Substitutions in an antibody Fv against a Leptonema illini STAS protein

The target is the sulfate transporter/antisigma-factor antagonist STAS from Leptonema illini.

Target sequence: MTDLFSVEIQNIAQRPVLRMAGELTAEGESRLTAAFESLIQASPEQVVFDFSEVKYINSGGISILLNLISRSRFEGKKILFAGLTRHLRKVVEIVGMDEFVQIVDRLD

Starting Fv, numbered sequentially along each chain: VH: QVQLQQPGTELVKPGASVKLSCKASGYTVLGPYIHWVKQRPGQGLEWIGHINLITGGTNYNEKFKRMATLTVDKSSSTAYMQLSSLTSEDSAVYYCARYVLFEIEIVAYWGQGTSVTVSS VL: EIQMTQTTSSLSASLGDRVTISCRASQDIEDMLNWYQQKPDGTVKLLIYYASRLASGVPSRFSGSGSGTDYSLTISNLEQEDIATYFCQQDDEKPETFGGGTKLEIK

Modelled complex:
């Protein structure tokens, strides 16, 4: 399953992180949503998405992210995106996510 | 089909203000920003800033911050740019533009531009 | 802010020719480079984004190349409709900035 979407919760820099890999499309909705729900149950200060191993995102994947951004904001959580390529950062900006998330190069 | 409608011309006196409109149709949530660009006759293009049609959030080129104000009427999907304290150097064509994500491609739409003439 | 330079302000060429228009950035912009066509009537269209990706509906005789600070737009097999001014633009950093333009005329 080399190019299928996967997601794990990892502790990075003393915080739980949604570490994603592969191709984020509509087919990844249940996996990403389940990981998100598991992460939010720990009541973190912020919701952290790591894109370092993400190779591809389409409009279906963008829709999943918009929904999870909306849910994070409803819970009063800050949202952090880390590890975006220059191309994916531009996609994130074109769709307007940059108004709702903090973008960083790397997690420390 | 996404389109951006702009009025063709505006005549204003020095020192006055003008409010330019850009009406968006064919709405999609995957490209909420309207960008504004200035072009003086026979010259290049300058980015003024952008505004989010959904949130009203703005980002300005520092060069234009003191004279340009971007607003949106969300109910009509119309972006506005007010230019204040106009001088002859502000005579230009002002374009609005929109970029959207369609599948994995970026698609750009530009209005036809509004020609602003500042003269006494 | 990033300065974009198109040193050639105008070009003349014949129908069927291949022309190359150059654009230089004042720093590495990591392929965040767009090309626009502005027709004499003022109509503006995106031709190329991300340095080399052809925008939807643009004829394949247009191509983009380059990296780092140096980029090019190539037009093969020139047609009458290609009379226009061509601008490069960086969107790596705000404020977004444009080159001064290259006006293409066909003899």
């Amino acid at each position: 399953m080399t190019d299928l979407f996967s997601v794990e919760i990892q502790n990075i820099a003393q915080r739980p992180v949604l570490r994603m890999a592969g191709e984020l499309t509509a087919e990844g909705e249940s996996r990403l949503t389940a990981a998100f729900e598991s992460l939010i149950q720990a009541s973190p200060e912020q919701v952290v998405f790591d894109f370092s191993e993400v190779k591809y995102i389409n409009s279906g994947g963008i829709s999943i992210l918009l929904n999870l951004i909306s849910r994070s904001r409803f819970e009063g959580k800050k949202i952090l995106f880390a590890g975006l390529t220059r191309h994916l950062r531009k996609v994130v900006e074109i769709v307007g996510m940059d108004e709702f998330v903090q973008i960083v190069d790397r997690l420390d | 089909q996404v389109q951006l409608q702009q009025p063709g011309t505006e005549l204003v006196k020095p020192g006055a203000s003008v409010k330019l409109s850009c009406k968006a149709s064919g709405y999609t949530v995957l490209g909420p920003y309207i960008h504004w660009v200035k072009q003086r006759p026979g010259q290049g293009l300058e980015w003024i800033g952008h505004i989010n049609l959904i949130t009203g959030g703005t980002n300005y080129n520092e060069k234009f911050k003191r004279m340009a104000t971007l607003t949106v009427d969300k109910s009509s999907s119309t972006a506005y740019m007010q230019l204040s304290s106009l001088t002859s150097e502000d005579s230009a064509v002002y374009y609005c533009a929109r970029y959207v994500l369609f599948e994995i491609e970026i698609v750009a739409y530009w209005g036809q531009g509004t020609s602003v003439t500042v003269s006494s | 802010e990033i300065q974009m330079t198109q040193t050639t302000s105008s070009l003349s060429a014949s129908l069927g020719d291949r022309v190359t228009i150059s654009c230089r950035a004042s720093q590495d912009i990591e392929d965040m480079l767009n090309w626009y066509q502005q027709k004499p009537d003022g109509t503006v269209k995106l031709l190329i984004y991300y340095a080399s990706r052809l925008a939807s509906g643009v004829p394949s005789r247009f191509s983009g190349s380059g990296s780092g600070t140096d980029y090019s737009l190539t037009i093969s097999n020139l047609e009458q409709e290609d009379i226009a001014t061509y601008f490069c633009q960086q969107d790596d950093e705000k404020p977004e900035t444009f080159g001064g333009g290259t006006k293409l005329e066909i003899k």

All structures and changes in binding described here come from computation, not experiment.

The first mutant is heavy Glu103Asp + light Glu30Asp. Heavy Glu103 in CDR-H3 grazes target Ser59, while light Glu30 in CDR-L1 forms a salt bridge with target Arg86. Predicted affinity is essentially unchanged. Heavy Asp103 remains peripheral and light Asp30 keeps the bridge, so both sites seem to tolerate a shorter acid.

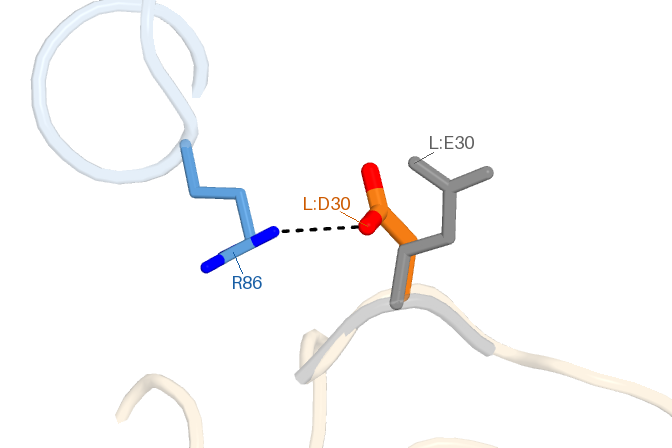
Light Glu30Asp beside target Arg86, with the old binder overlaid on the new pose, the old side chain gray, the new one orange and the target blue. Throughout, dashed lines are the polar contacts of just the one model drawn; the description keeps to bonds found in a majority of the models.

Heavy Thr55Tyr + Gly57Tyr alters CDR-H2, where Thr55 hydrogen-bonds to target Glu99 and Gly57 only brushes it. The mutant is predicted to bind worse. Both rings reach target Phe100, but heavy positions 52 and 55 lose their hydrogen bonds to Glu99. The added packing apparently does not repay that loss, even with a new bond from heavy Tyr33.

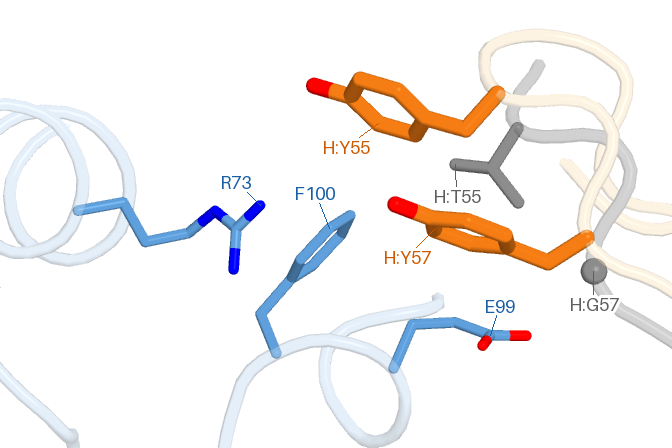
Heavy Thr55Tyr + Gly57Tyr with target Arg73, Glu99 and Phe100.

Heavy Thr55Ser + Ile106Gly trims the same Glu99 partner and removes a CDR-H3 side chain that rests on target Ile94. The modelled interface deteriorates. Ser55 preserves the hydrogen bond, whereas Gly106 makes no lasting contact, so lost hydrophobic cover on Ile94 is the likelier cause.

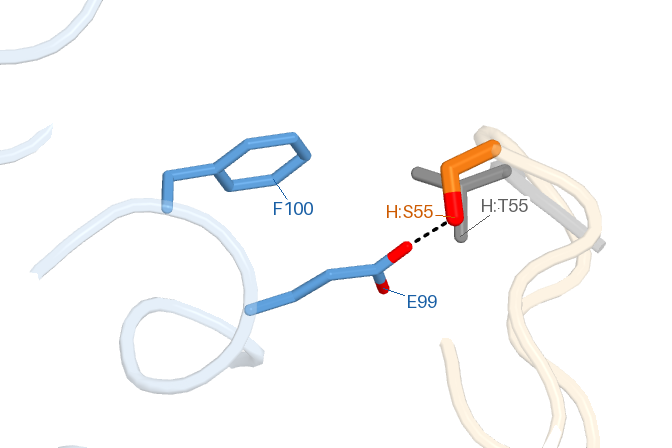
Heavy Thr55Ser with target Glu99 and Phe100.

In heavy Gly31Ser + Leu101Lys, the CDR-H1 glycine lies at the edge of target Ile94 and Val95, and the CDR-H3 leucine packs against target Ile62 and Val95. This is expected to be a far weaker binder. No reliable pose emerges. Burying a charge among nonpolar helix residues is a plausible cause, although the serine may contribute.

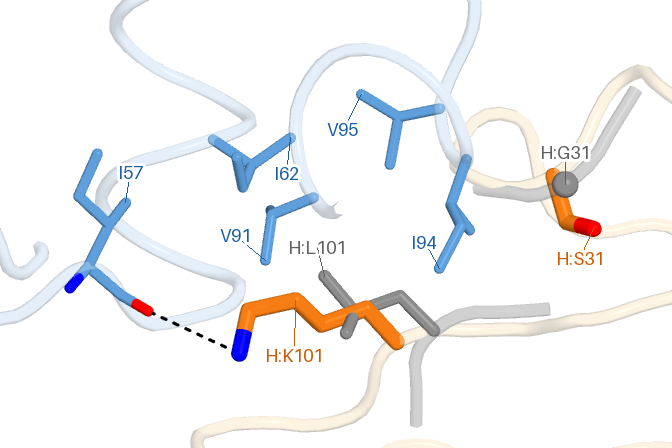
Heavy Gly31Ser + Leu101Lys with target Ile57, Ile62, Val91, Ile94 and Val95.

Heavy Leu30His + Gly31Glu replaces that glycine together with its neighbor, which contacts target Ser59 and Val95. Predicted binding stays about level. His30 shifts to target Leu66 and Glu31 lies against target Ile94, suggesting that this stretch can trade contacts at little net cost.

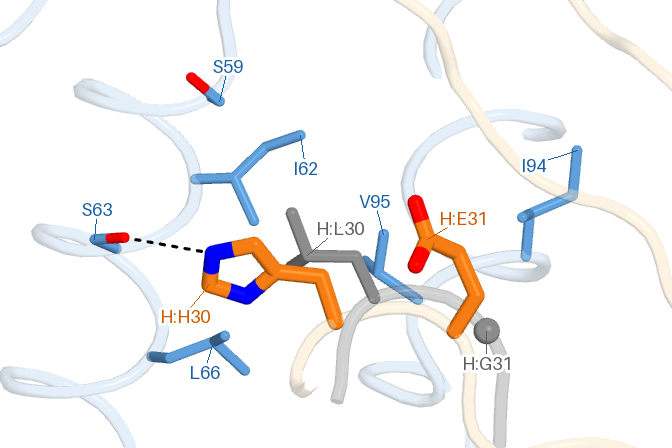
Heavy Leu30His + Gly31Glu with target Ser59, Ile62, Leu66, Ile94 and Val95.

Heavy Asn52Arg + Leu101Trp enlarges a CDR-H2 residue hydrogen-bonded to target Glu99 and the leucine on target Ile62 and Val95. Predicted affinity falls. Arg52 forms salt bridges with target Asp98 and Glu99, and Trp101 exchanges Ile62 for target Val91, but heavy Pro32 and Tyr33 lose packing around target Gly96. The bulk may displace CDR-H1, outweighing the charge pairing.

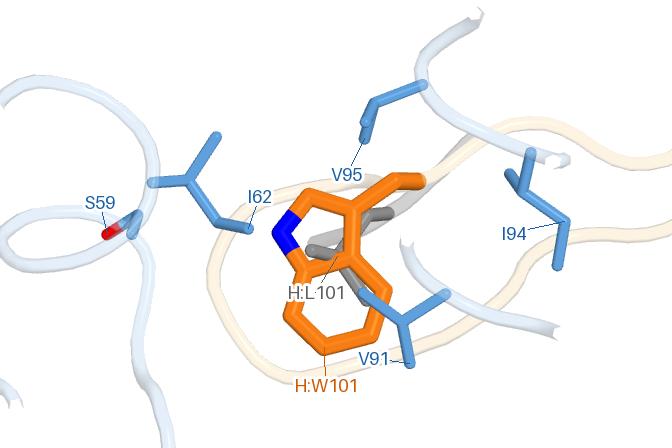
Heavy Leu101Trp with target Ser59, Ile62, Val91, Ile94 and Val95.

Heavy Pro32Val changes a CDR-H1 proline that sits against target Val95 and Gly96. The modelled interface improves, and this mutant becomes the best design so far. Val32 still packs on Val95 and adds a backbone-to-backbone hydrogen bond with target Ile94. Proline has no amide hydrogen to donate, which may explain the gain.

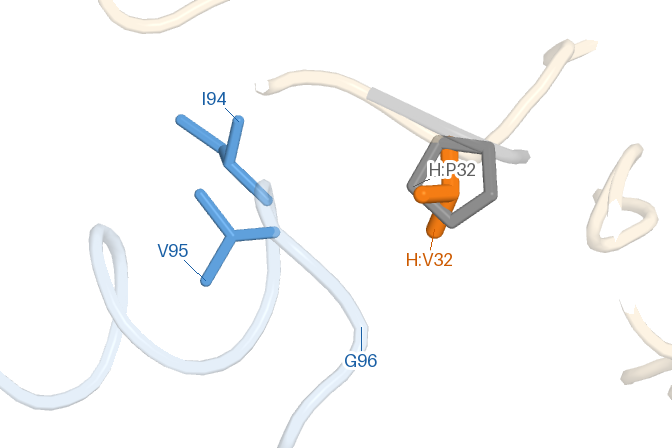
Heavy Pro32Val with target Ile94, Val95 and Gly96.

On this background, heavy Leu30Asp + light Glu30Tyr replaces a leucine touching target Ser59, Ile62 and Val95 and the acid paired with target Arg86. The pair is expected to make little difference. Heavy Asp30 scarcely reaches the target, and light Tyr30 lies against Arg86 without a salt bridge. Either both changes are minor or they offset each other.

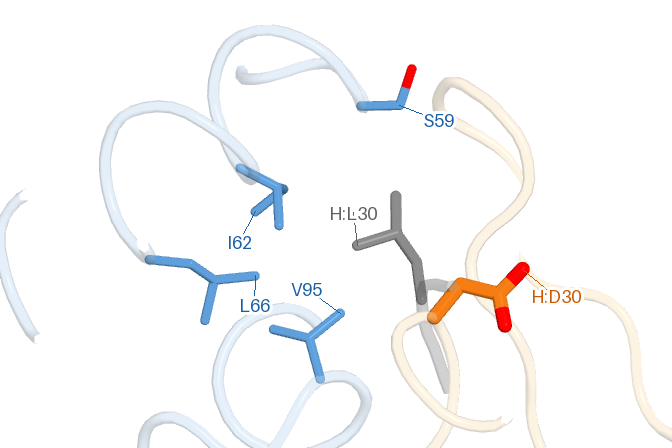
Heavy Leu30Asp with target Ser59, Ile62, Leu66 and Val95.

Light Glu30Tyr + Tyr50Phe again replaces the Arg86 partner, now with a CDR-L2 tyrosine that contacts target His87. The mutant is predicted to bind better, and both substitutions are carried forward. Tyr30 rests on Arg86, while Phe50 spans His87 and target Lys90. Aromatic rings plausibly suit the histidine ring and the long stems of the basic residues, though neither substitution is tested alone.

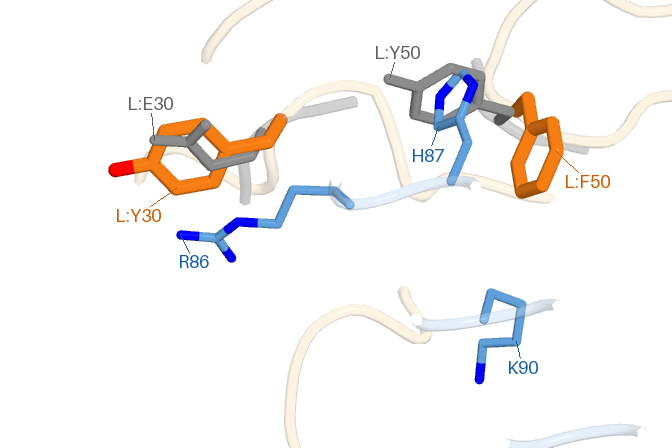
Light Glu30Tyr + Tyr50Phe with target Arg86, His87 and Lys90.

Heavy Val32Pro reverts the residue that bonds to the backbone of target Ile94 and touches target Val95. Predicted affinity hardly moves, and valine is retained. Pro32 gives up the hydrogen bond but packs on target Val95 and Gly96. The benefit of valine therefore seems modest or dependent on background.

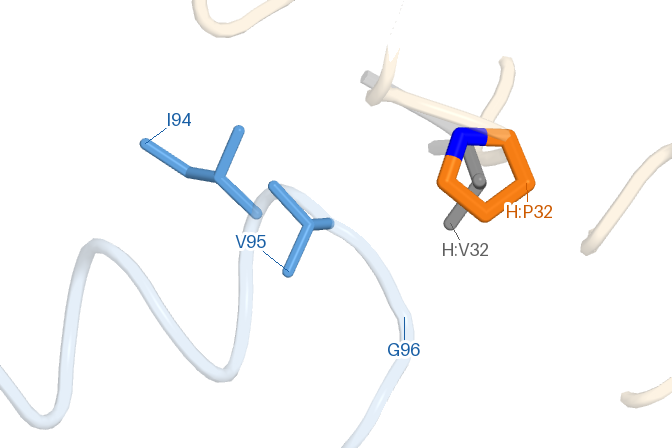
Heavy Val32Pro with target Ile94, Val95 and Gly96.

Heavy Thr55Leu + light Phe50Leu removes the hydroxyl bonded to target Glu99 and the ring on target His87 and Lys90. Together they are expected to hurt. Heavy Leu55 contacts target Glu99 and Phe100, and light Leu50 extends its contacts to target Arg86. These probably compensate poorly for the lost hydrogen bond, the flat aromatic face, or both.

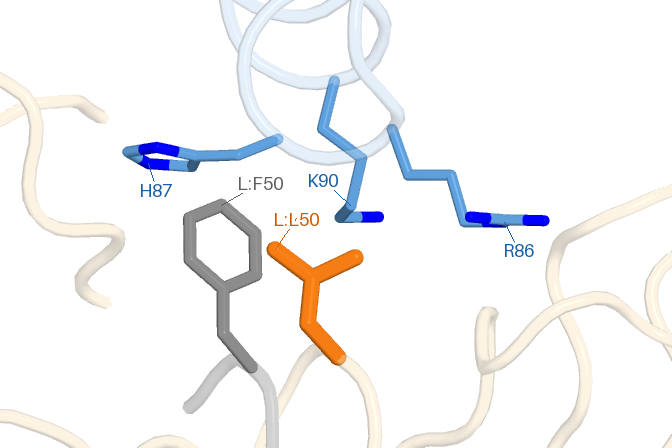
Light Phe50Leu with target Arg86, His87 and Lys90.

Heavy Gly31Val + light Phe50Ser changes the same ring and the glycine that skims target Ile94. Predicted affinity falls sharply. Light Ser50 hydrogen-bonds to target His87 but leaves Lys90. Heavy Val31 meets target Gly96, while heavy Val32 loses its backbone bond and its contact with target Val95. A disturbed CDR-H1 and the missing ring may both matter.

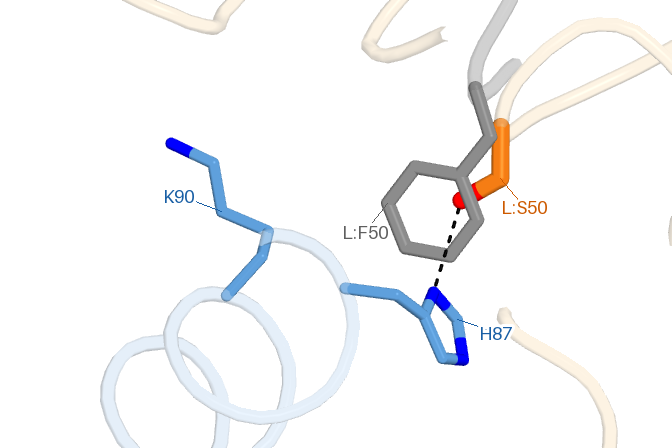
Light Phe50Ser with target His87 and Lys90.

Heavy Val32Tyr + Thr55Arg replaces the valine against target Ile94 and Val95 and the threonine bonded to target Glu99. The result is predicted to bind much worse. Tyr32 keeps the valine's interactions, but Arg55 loses the hydrogen bond and approaches target Arg73. Charge repulsion is a likely contributor, although a cost from the larger ring cannot be excluded.

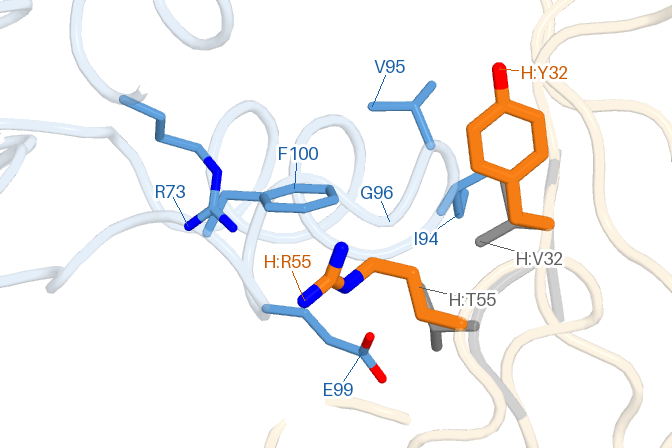
Heavy Val32Tyr + Thr55Arg with target Arg73, Ile94, Val95, Glu99 and Phe100.

Heavy Gly31Trp places a large ring where glycine makes only glancing contact with target Ile94. The modelled interface deteriorates severely. Trp31 reaches target Leu66, but heavy Val32 loses its backbone bond and heavy Tyr33 its packing on target Glu93 and Asp98. Since glutamate was tolerated here in an earlier background, the trouble may be rigid bulk shifting the loop rather than a strict need for glycine.

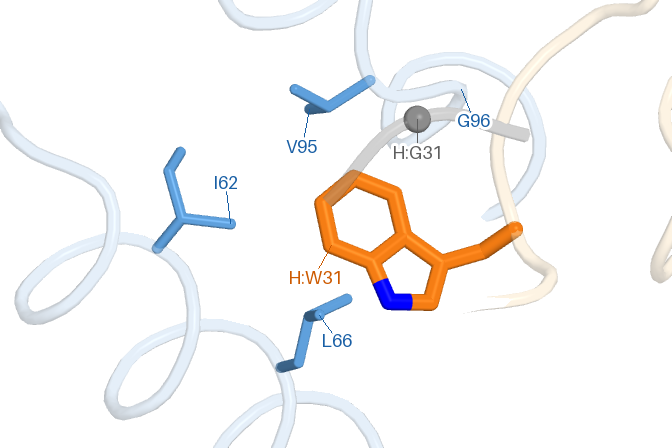
Heavy Gly31Trp with target Ile62, Leu66, Val95 and Gly96, the old binder overlaid on the new pose.

Heavy Ile106Phe + light Asp91Glu enlarges the isoleucine on target Ile94 and a CDR-L3 acid that packs and pairs with target Lys90. This mutant is expected to be a weaker binder. Heavy Phe106 touches both target residues. Light Glu91 keeps the salt bridge without the packing, and heavy Tyr99 and Leu101 lose contact with target Ile94 and Val95, respectively, which suggests crowding.

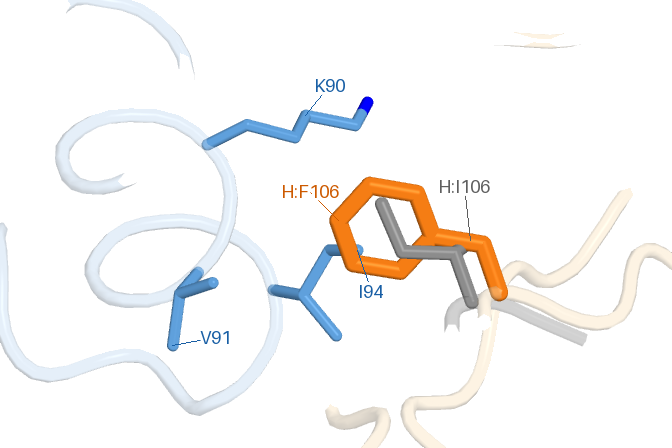
Heavy Ile106Phe with target Lys90, Val91 and Ile94.

Heavy Leu101Phe + Ile104Asp alters two CDR-H3 residues, the leucine on target Ile62, Val91 and Val95 and the isoleucine on target Tyr56 and Asn58. Predicted affinity rises, making this the best design so far. Phe101 packs against target Asn58, Ser59, Ile62 and Val91, while Asp104 keeps its predecessor's contacts and hydrogen-bonds to Tyr56. Heavy Glu103 also gains backbone hydrogen bonding with Ser59. The pair seems to seat the loop better, but the credit cannot be divided.

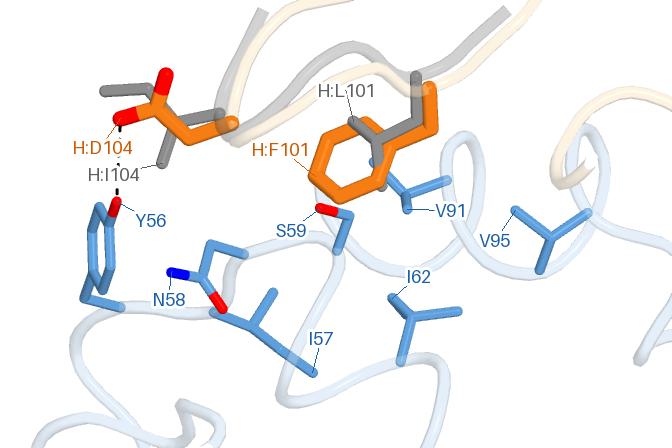
Heavy Leu101Phe + Ile104Asp with target Tyr56, Asn58, Ser59, Ile62, Val91 and Val95.

Heavy Phe101Tyr + Asp104Glu adds a hydroxyl to the ring beside target Ile62 and lengthens the acid bonded to target Tyr56. The mutant is predicted to bind worse. Glu104 retains that bond, and Tyr101 bonds to the backbone of target Ile57 but leaves Ser59 and Ile62. Heavy Glu103 loses its bonds to target Ser59, so the extra length probably unseats the loop.

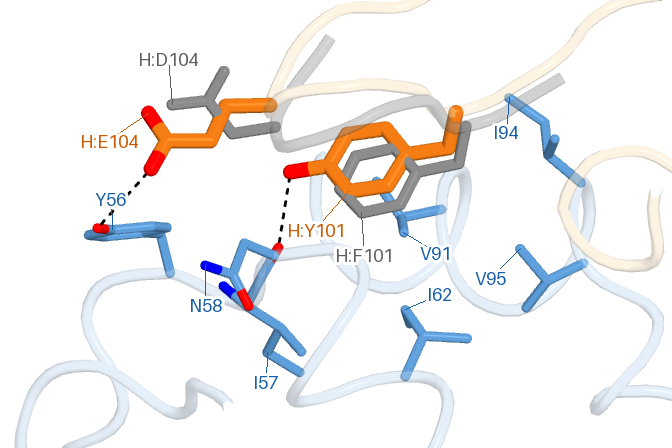
Heavy Phe101Tyr + Asp104Glu with target Tyr56, Ile57, Asn58, Ile62 and Val91.

The best design overall carries heavy Pro32Val + Leu101Phe + Ile104Asp and light Glu30Tyr + Tyr50Phe. It is predicted to bind far better than the starting Fv, with a confidently modelled interface.

Final sequence: VH: QVQLQQPGTELVKPGASVKLSCKASGYTVLGVYIHWVKQRPGQGLEWIGHINLITGGTNYNEKFKRMATLTVDKSSSTAYMQLSSLTSEDSAVYYCARYVFFEDEIVAYWGQGTSVTVSS VL: EIQMTQTTSSLSASLGDRVTISCRASQDIYDMLNWYQQKPDGTVKLLIYFASRLASGVPSRFSGSGSGTDYSLTISNLEQEDIATYFCQQDDEKPETFGGGTKLEIK

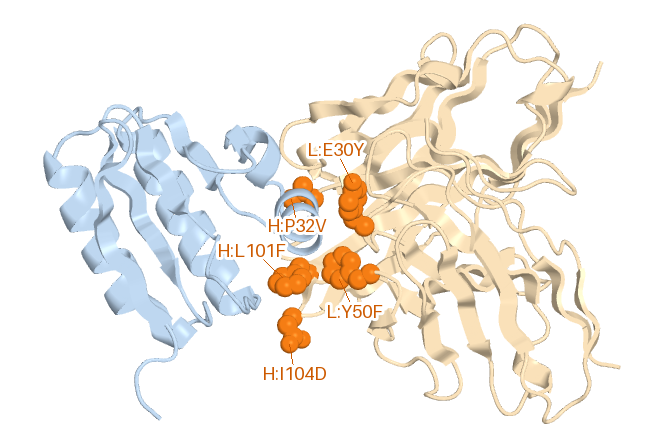
The final complex, with the target pale blue, the binder pale orange and side chains that differ from the start shown as orange spheres.

The predictions favor well-fitted nonpolar side chains on the target's helical patch of Ile62, Val91, Ile94 and Val95: phenylalanine at heavy 101, isoleucine at heavy 106 and, less firmly, valine at heavy 32. Beside this patch they favor aspartate at heavy 104 for target Tyr56. The acidic target residues Asp98 and Glu99 are served by hydroxyl donors, heavy Tyr33 and Thr55. At target Arg86, His87 and Lys90, the favored arrangement combines rings at light 30 and 50 with the salt bridges of light Asp91, Asp92 and Glu96.

The models argue against tryptophan at heavy 31 and, with less certainty because the substitutions came in pairs, against valine there, large residues at heavy 55, lysine or rings larger than phenylalanine's at heavy 101, glycine or phenylalanine at heavy 106, and loss of the ring at light 50. A new contact appears to help only if the surrounding loops keep their hold on the target.